# Exploring a minibinder's interface with a putative pre-16S rRNA nuclease

The target is a putative pre-16S rRNA nuclease from a Gammaproteobacteria bacterium.

Target sequence: MGAMSFDFGMSHIGVATIELTTSSVQPTTTIKAKKGRPSIEQLDLLLNTWKPTQLIVGLPLNMDDSESPMSKASRKFGKFLERRFSLPVHFVDERLTTIESKSRTSNAHSDHAIAACAIGESWLHELCVDKDRGGRDS

Starting binder sequence: SLSPEEVRRLRVKFEEVAREAVALVRRGEEAEAAAIMARALEEHPSEASDRFMMQVTQRVVQAADERNR

Co-folded model of the target and the binder:
């Protein structure tokens, strides 16, 4: 009963796991990428171990809402995930997360996994807000 | 919640899983490594097990990356 969120990068991809029943998100690991191409073996290992039912990818859009080079690459990564694993992929606007300067300016592997955690937390928040607006009137 | 003794037993169990999974990925047997890791989570569902498995996952991913160099 889980989801997995990703902080895409050209050399590293941060990964967090989301437990839907408790609405908790935990940093899990960071995997390697080569020029934006993720390690298929590491992705397969993660997905076969944790068995998420849906995937979340952060989008680092420009402040004017336009696509950046990184946001375009993140969309390609998300489409690759959907194609390879046949799982729903959701995109989350990274400008609304708490991952700002630390993840983007650090080479520490744990910082990428923490950034993925913030993306997962933002996704959970969107689900809670959308559910309240779509399903409840007082 | 788990007692300190139960947590200690889980730590030992997951350390064993880590050693086995690392050996498997070093031999290129990633599917078997994922299988024993997934089984450990299924057999020991707890927040402590999830935390231990995160550390196991990091070690296994690192080992797989080193093999590919």
């Amino acid at each position: 009963m889980g989801a997995m969120s990703f902080d895409f990068g050209m050399s590293h991809i941060g990964v967090a796991t989301i437990e839907l029943t408790t609405s908790s998100v935990q940093p899990t690991t960071t995997i390697k990428a080569k020029k934006g191409r993720p390690s298929i073996e590491q992705l397969d290992l993660l997905l076969n171990t944790w068995k998420p039912t849906q995937l979340i990818v952060g989008l680092p859009l420009n402040m004017d809402d336009s696509e950046s080079p990184m946001s375009k690459a993140s969309r390609k990564f998300g489409k690759f995930l959907e194609r390879r694993f046949s799982l729903p992929v959701h995109f989350v606007d990274e400008r609304l997360t708490t991952i700002e300067s630390k993840s983007r300016t650090s080479n520490a592997h744990s910082d990428h996994a923490i950034a993925a955690c913030a993306i997962g937390e933002s996704w959970l928040h969107e689900l809670c807000v959308d559910k309240d607006r779509g399903g409840r009137d007082s | 919640s788990l007692s300190p003794e139960e947590v200690r037993r889980l730590r030992v169990k997951f350390e064993e899983v880590a050693r086995e999974a690392v050996a498997l990925v070093r031999r290129g047997e990633e599917a078997e490594a994922a299988a024993i890791m997934a089984r450990a989570l299924e057999e020991h569902p707890s927040e402590a097990s999830d935390r231990f498995m995160m550390q196991v996952t990091q070690r296994v991913v690192q080992a797989a990356d080193e093999r590919n160099r």

All structures and outcomes described here are computed predictions about the interface, not measurements.

## The binder's second helix

With the starting binder as the reference, what happens on changing its methionine 37 to isoleucine?

Prediction: A large loss of binding. Met37 rests against the target's Thr49, whereas the variant has no reliable placement on the target. A shorter, branched side chain may fit less well than flexible methionine.

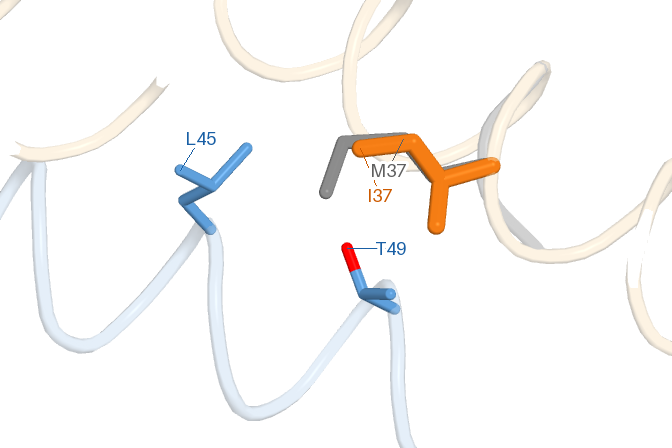
Methionine 37 to isoleucine, overlaid on the reference pose near target Leu45 and Thr49, with the old side chain gray, the new one orange and target residues blue. The close-ups each come from a single predicted structure, whose polar contacts are dashed; the description keeps to bonds found in a majority of the models.

What about changing the binder's alanine 34 to tyrosine?

Prediction: This change is expected to impair binding severely. Ala34 lies against the target's Leu45 and Asn48, and with tyrosine no convincing complex forms. There is probably too little room for a rigid ring.

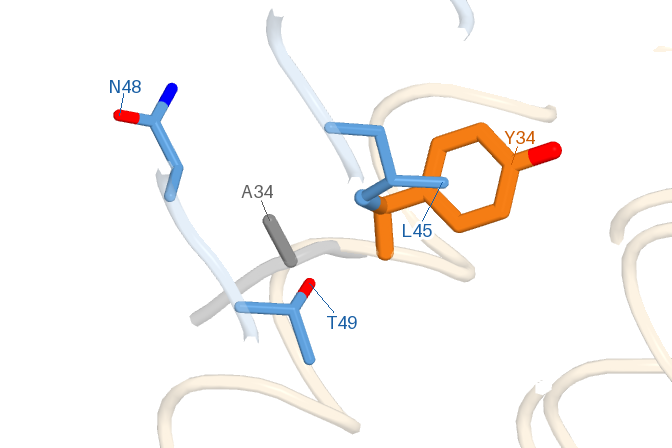
Alanine 34 to tyrosine, with target Leu45, Asn48 and Thr49.

Next door, how does the binder respond to changing alanine 33 to lysine?

Prediction: Modelled binding is greatly diminished. Ala33 only grazes the target's Leu45, yet the variant finds no dependable pose. So faint a contact does not explain the loss.

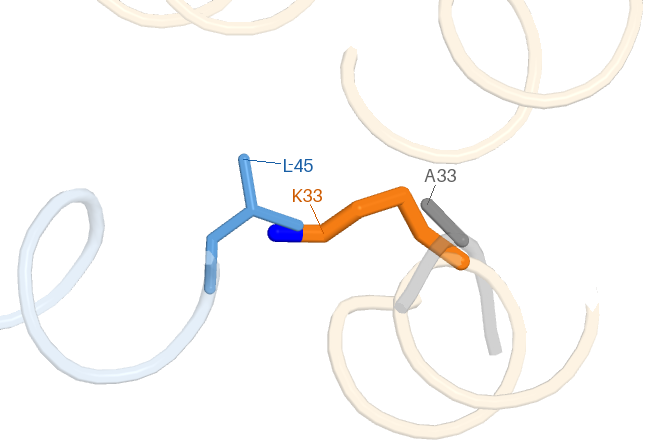
Alanine 33 to lysine, overlaid on the reference pose beside target Leu45.

What if one trial changes both alanine 34 to isoleucine and leucine 41 to tyrosine?

Prediction: The pair brings a large predicted loss. In the reference, Ala34 meets the target's Leu45 and Asn48, and Leu41 meets its Trp50. The variant cannot be placed with confidence. Both changes add bulk, and either could be responsible.

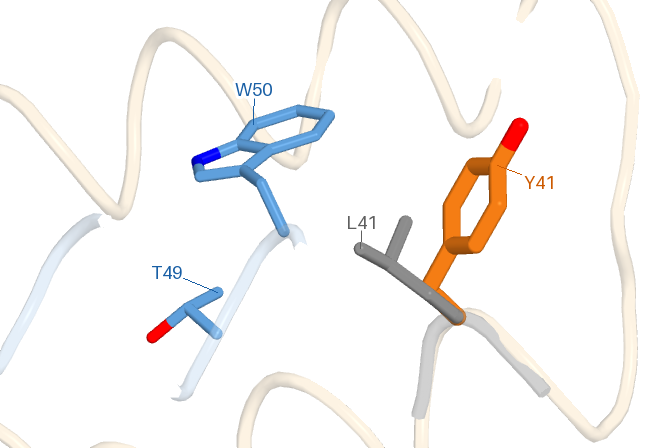
Leucine 41 to tyrosine, overlaid on the reference pose near target Thr49 and Trp50.

## Around the target's Trp50 and nearby strands

On the binder's third helix, what comes of changing aspartate 50 to arginine?

Prediction: A large gain, making this variant the reference. Aspartate hardly reaches the target's Trp50, while arginine lies against both that ring and the target's Glu19. Its length and positive charge plausibly suit this aromatic and acidic patch.

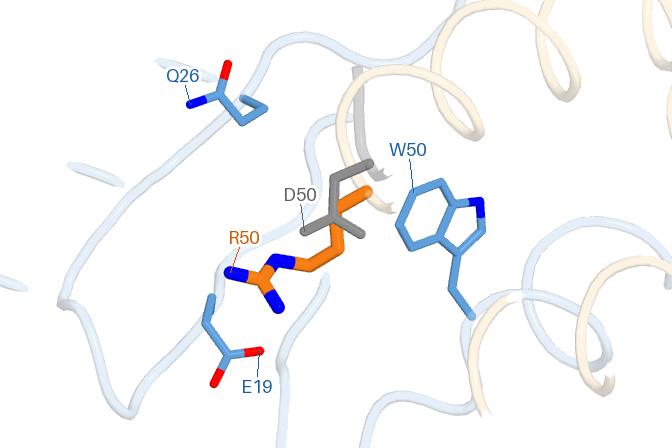
Aspartate 50 to arginine, with target Glu19, Gln26 and Trp50.

With Arg50 in place, how does the binder fare on changing methionine 54 to glutamine?

Prediction: The change is predicted to improve binding and joins the reference. Methionine touches the target's Gln26 and Trp50. Glutamine keeps both contacts and hydrogen bonds to the target's Thr17 and Thr28, suggesting that its amide suits their hydroxyl groups. The binder's Arg51 also gains a hydrogen bond to target Gln26.

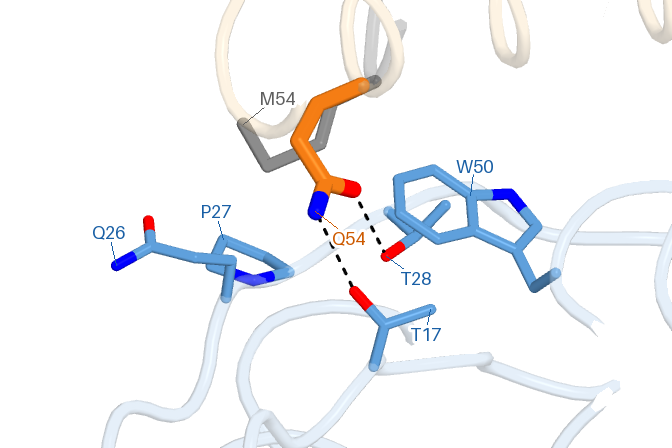
Methionine 54 to glutamine, with target Thr17, Gln26, Thr28 and Trp50.

What follows from changing alanine 38 to leucine together with methionine 53 to glutamate?

Prediction: Computed binding drops sharply. Both original residues touch the target's Thr49, and Met53 also meets its Trp50. The variant has no trustworthy bound arrangement. Crowding at 38 or a partly buried charge at 53 could be the cause.

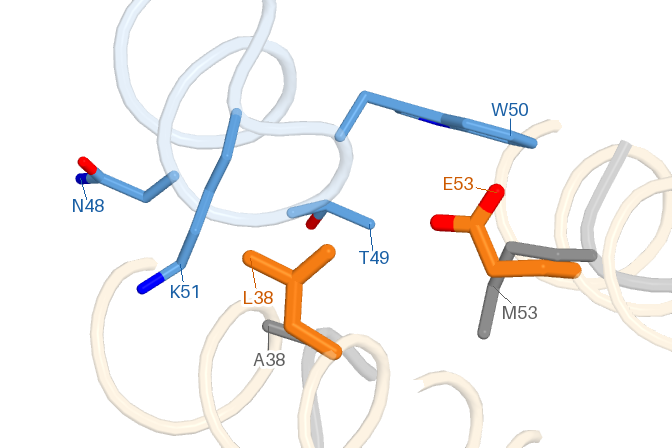
Alanine 38 to leucine and methionine 53 to glutamate, overlaid on the reference pose near target Asn48, Thr49, Trp50 and Lys51.

And what of glutamine 54 to alanine, paired with alanine 64 to isoleucine?

Prediction: Together they are predicted to boost binding, and both enter the reference. Ala54 gives up glutamine's hydrogen bonds and touches only the target's Thr28. Position 64, previously without a steady partner, now nestles against the target's Glu41 and Gln42.

Elsewhere, the binder's Arg50 and Val61 gain backbone hydrogen bonds with target Gln26 and Gln42, respectively, and Val61 gains contact with target Ile31. The binder's Arg51 and Gln58 lose hydrogen bonds to target Gln26 and Thr29. Better packing may outweigh the lost bonds, but neither change can be credited alone.

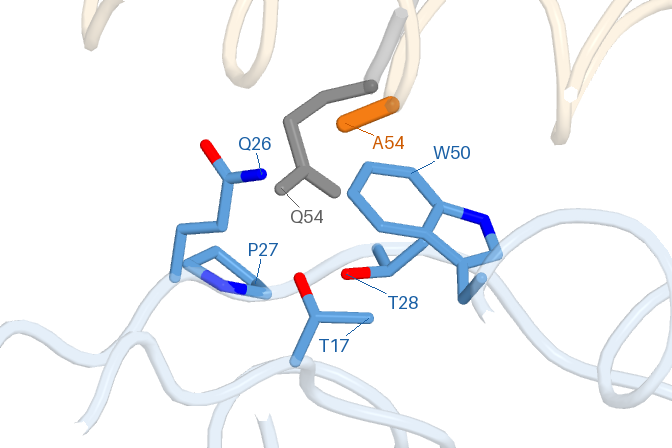
Glutamine 54 to alanine, with target Thr17, Gln26, Thr28 and Trp50.

## Along the target's helix at Glu41 and Leu45

How does the binder fare with glutamate 30 to glutamine and asparagine 68 to methionine?

Prediction: Binding is essentially unchanged, and the reference stands. Gln30 replaces a like-charge encounter with the target's Glu41 by a hydrogen bond. Met68, however, loses asparagine's hydrogen bond to that same residue, so the effects may cancel.

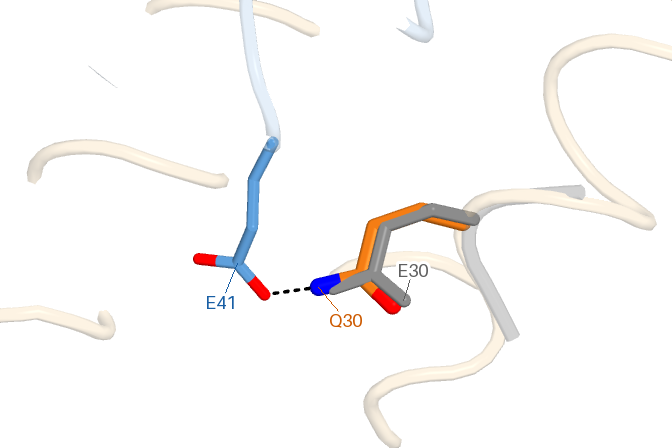
Glutamate 30 to glutamine, with target Glu41.

What does changing alanine 34 to glutamate do?

Prediction: Neither a gain nor a loss, so alanine stays. Glutamate preserves the contacts with the target's Leu45 and Asn48 and adds a hydrogen bond to the latter. Position 34 thus seems able to hold a larger residue, perhaps if it is more flexible than tyrosine.

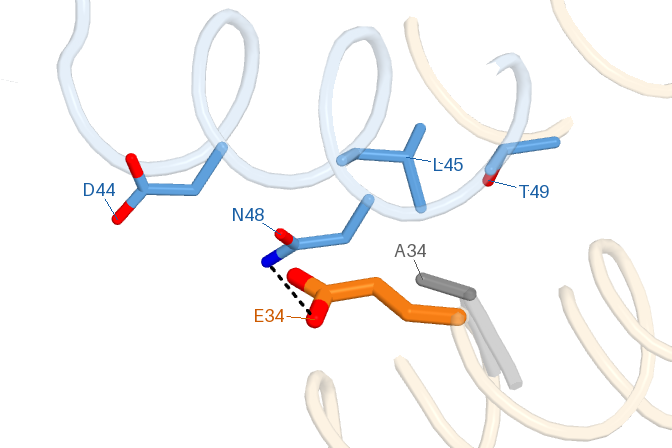
Alanine 34 to glutamate, with target Asp44, Leu45, Asn48 and Thr49.

What results from glutamate 30 to threonine alongside arginine 69 to glutamine?

Prediction: Modelled binding holds level, and neither change is kept. Thr30 removes the like-charge pairing, hydrogen bonds to the target's Glu41 and touches its Leu45. The binder's Asn68 loses its own bond to target Glu41, possibly offsetting this. Neither residue at 69 has a lasting contact here.

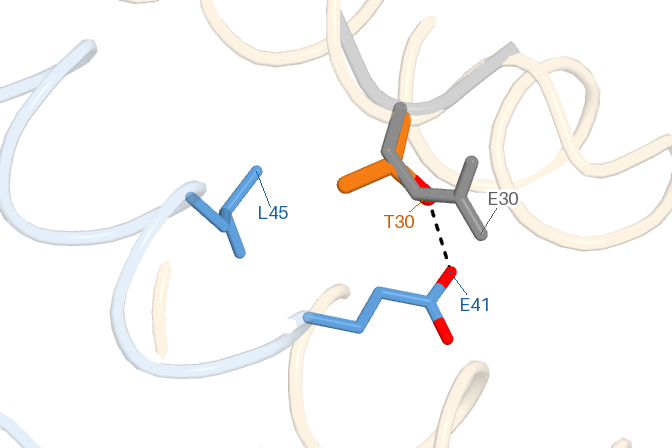
Glutamate 30 to threonine, with target Glu41 and Leu45.

What happens on changing valine 60 to arginine?

Prediction: This is predicted to diminish binding greatly. Val60 makes a hydrophobic contact with the target's Leu45, and the arginine variant yields no credible complex. A long, charged side chain probably suits this nonpolar spot poorly.

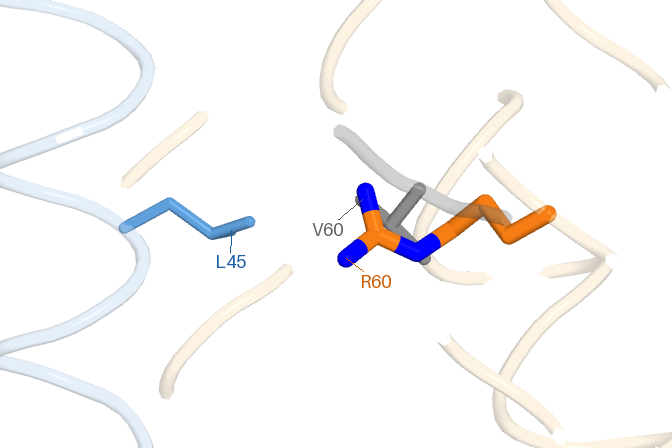
Valine 60 to arginine, overlaid on the reference pose beside target Leu45.

## Polar positions on the binder's third helix

What is the effect of changing aspartate 65 to tryptophan?

Prediction: No appreciable difference, so aspartate remains. Asp65 lies against the target's Lys32 and hydrogen bonds to its Gln42. Tryptophan keeps only the lysine contact, suggesting that the hydrogen bond is dispensable or that the ring compensates.

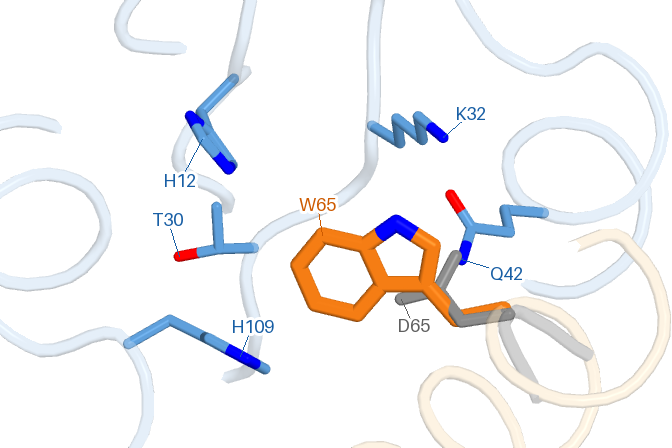
Aspartate 65 to tryptophan, with target residues including Lys32 and Gln42.

How about arginine 51 to glutamine?

Prediction: Expected binding stays much the same, and the reference is retained. Both side chains merely brush the target's Gln26, so there appears to be little to lose.

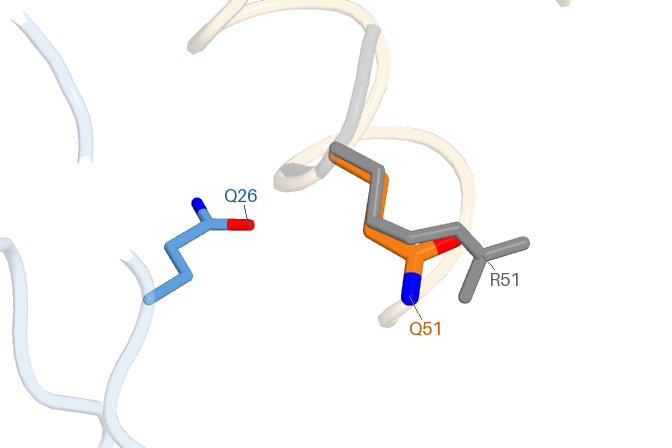
Arginine 51 to glutamine, with target Gln26.

Where does changing asparagine 68 to isoleucine lead?

Prediction: The change is neutral for binding and is not carried forward. Isoleucine loses the hydrogen bond to the target's Glu41 and only skims it and target Ser39. The binder's Arg67 loses its salt bridge to that glutamate, but binder Glu30 no longer crowds it with a like charge, and binder Asp65 gains a salt bridge to target Lys32. These shifts may balance.

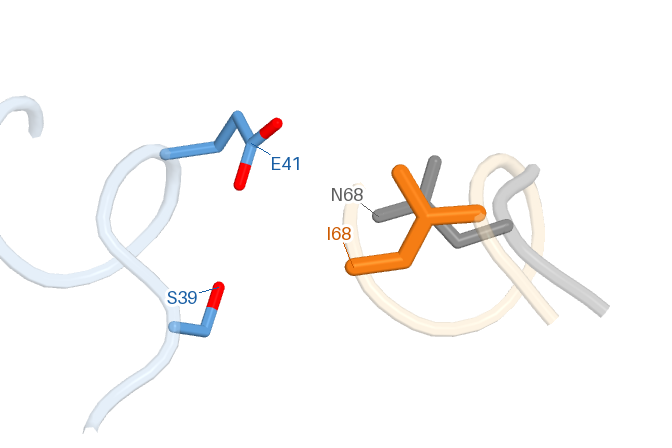
Asparagine 68 to isoleucine, with target Ser39 and Glu41.

## The binder's nonpolar face

What happens on changing methionine 53 to tyrosine?

Prediction: Tyrosine is predicted to impair binding. It keeps methionine's contacts with the target's Thr49 and Trp50 and adds a hydrogen bond to the threonine. However, the binder's Arg50 loses its salt bridge to target Glu19 and its backbone hydrogen bond with target Gln26, and binder Ala34 parts from target Leu45. The ring may nudge the binder out of position.

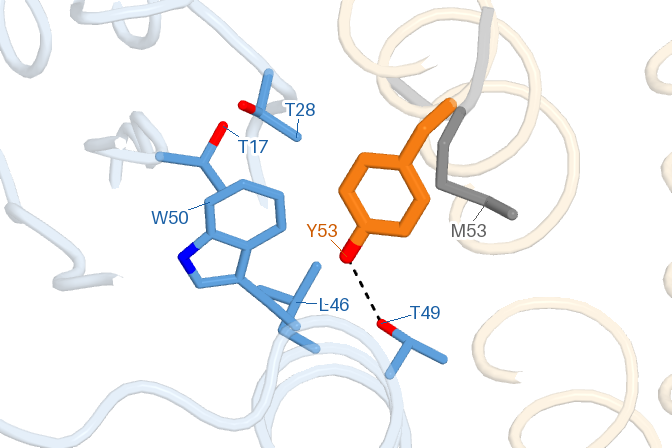
Methionine 53 to tyrosine, with target residues including Thr49 and Trp50.

What comes of combining leucine 41 to valine with valine 61 to tryptophan?

Prediction: A large loss of binding. In the reference, Leu41 reaches the target's Trp50, while Val61 sits against its Ile31 and Gln42. No dependable docking emerges for the variant. Shortening one side chain or enlarging the other could each disrupt the fit.

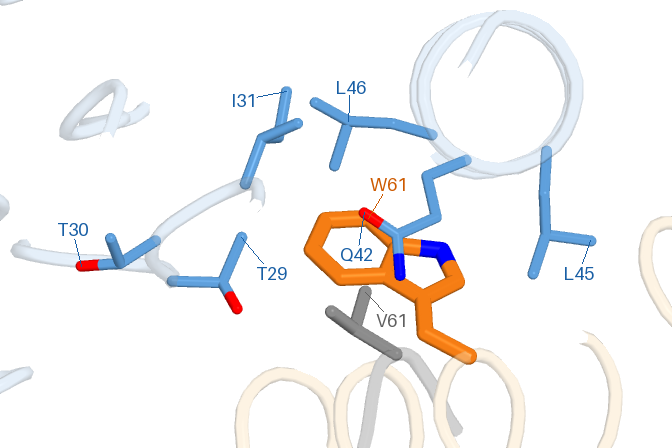
Valine 61 to tryptophan, with target residues including Ile31, Gln42 and Leu45.

And what does valine 61 to tyrosine do on its own?

Prediction: Computed binding is diminished. Tyrosine gives up the target's Ile31, lies against its Thr29, Gln42 and Leu45, and hydrogen bonds to that glutamine's backbone. Although some contacts appear elsewhere, the binder's Thr57 loses its contact with target Thr28 and its hydrogen bond to target Trp50, and binder Ala34 leaves target Leu45. The ring seems to fit at its neighbours' expense.

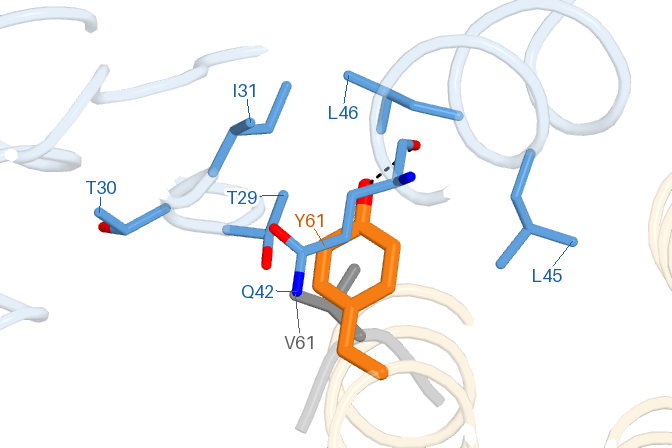
Valine 61 to tyrosine, with target residues including Thr29, Ile31, Gln42 and Leu45.

## The whole interface

The best design of the series carries aspartate 50 to arginine, methionine 54 to alanine and alanine 64 to isoleucine. It shows a large predicted gain over the start, with a confidently modelled interface.

Final binder sequence: SLSPEEVRRLRVKFEEVAREAVALVRRGEEAEAAAIMARALEEHPSEASRRFMAQVTQRVVQAIDERNR

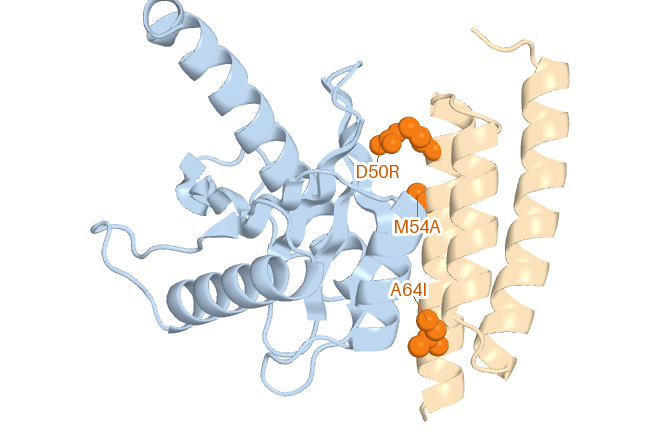
The final complex, with the target pale blue, the binder pale orange and side chains that differ from the start as orange spheres.

The predictions favor a closely fitting nonpolar face on the binder. Ala34 and Val60 meet the target's Leu45, Met37 and Ala38 its Thr49, Leu41 and Met53 its Trp50, and Val61 its Ile31. Among these, the binder's Thr57 hydrogen bonds to target Trp50.

The clearest single preference is for long, positive arginine at binder position 50, beside the target's Glu19 and Trp50. At 54, glutamine is favored over methionine, and alanine paired with isoleucine at 64 does better still. Positions 30, 51, 65, 68 and 69 tolerate the changes tried, as does 34 with glutamate, without predicted benefit.

The predictions argue against lysine at 33, isoleucine at 37, arginine at 60 and aromatic rings at 34, 53 or 61, even where a ring brings a new hydrogen bond.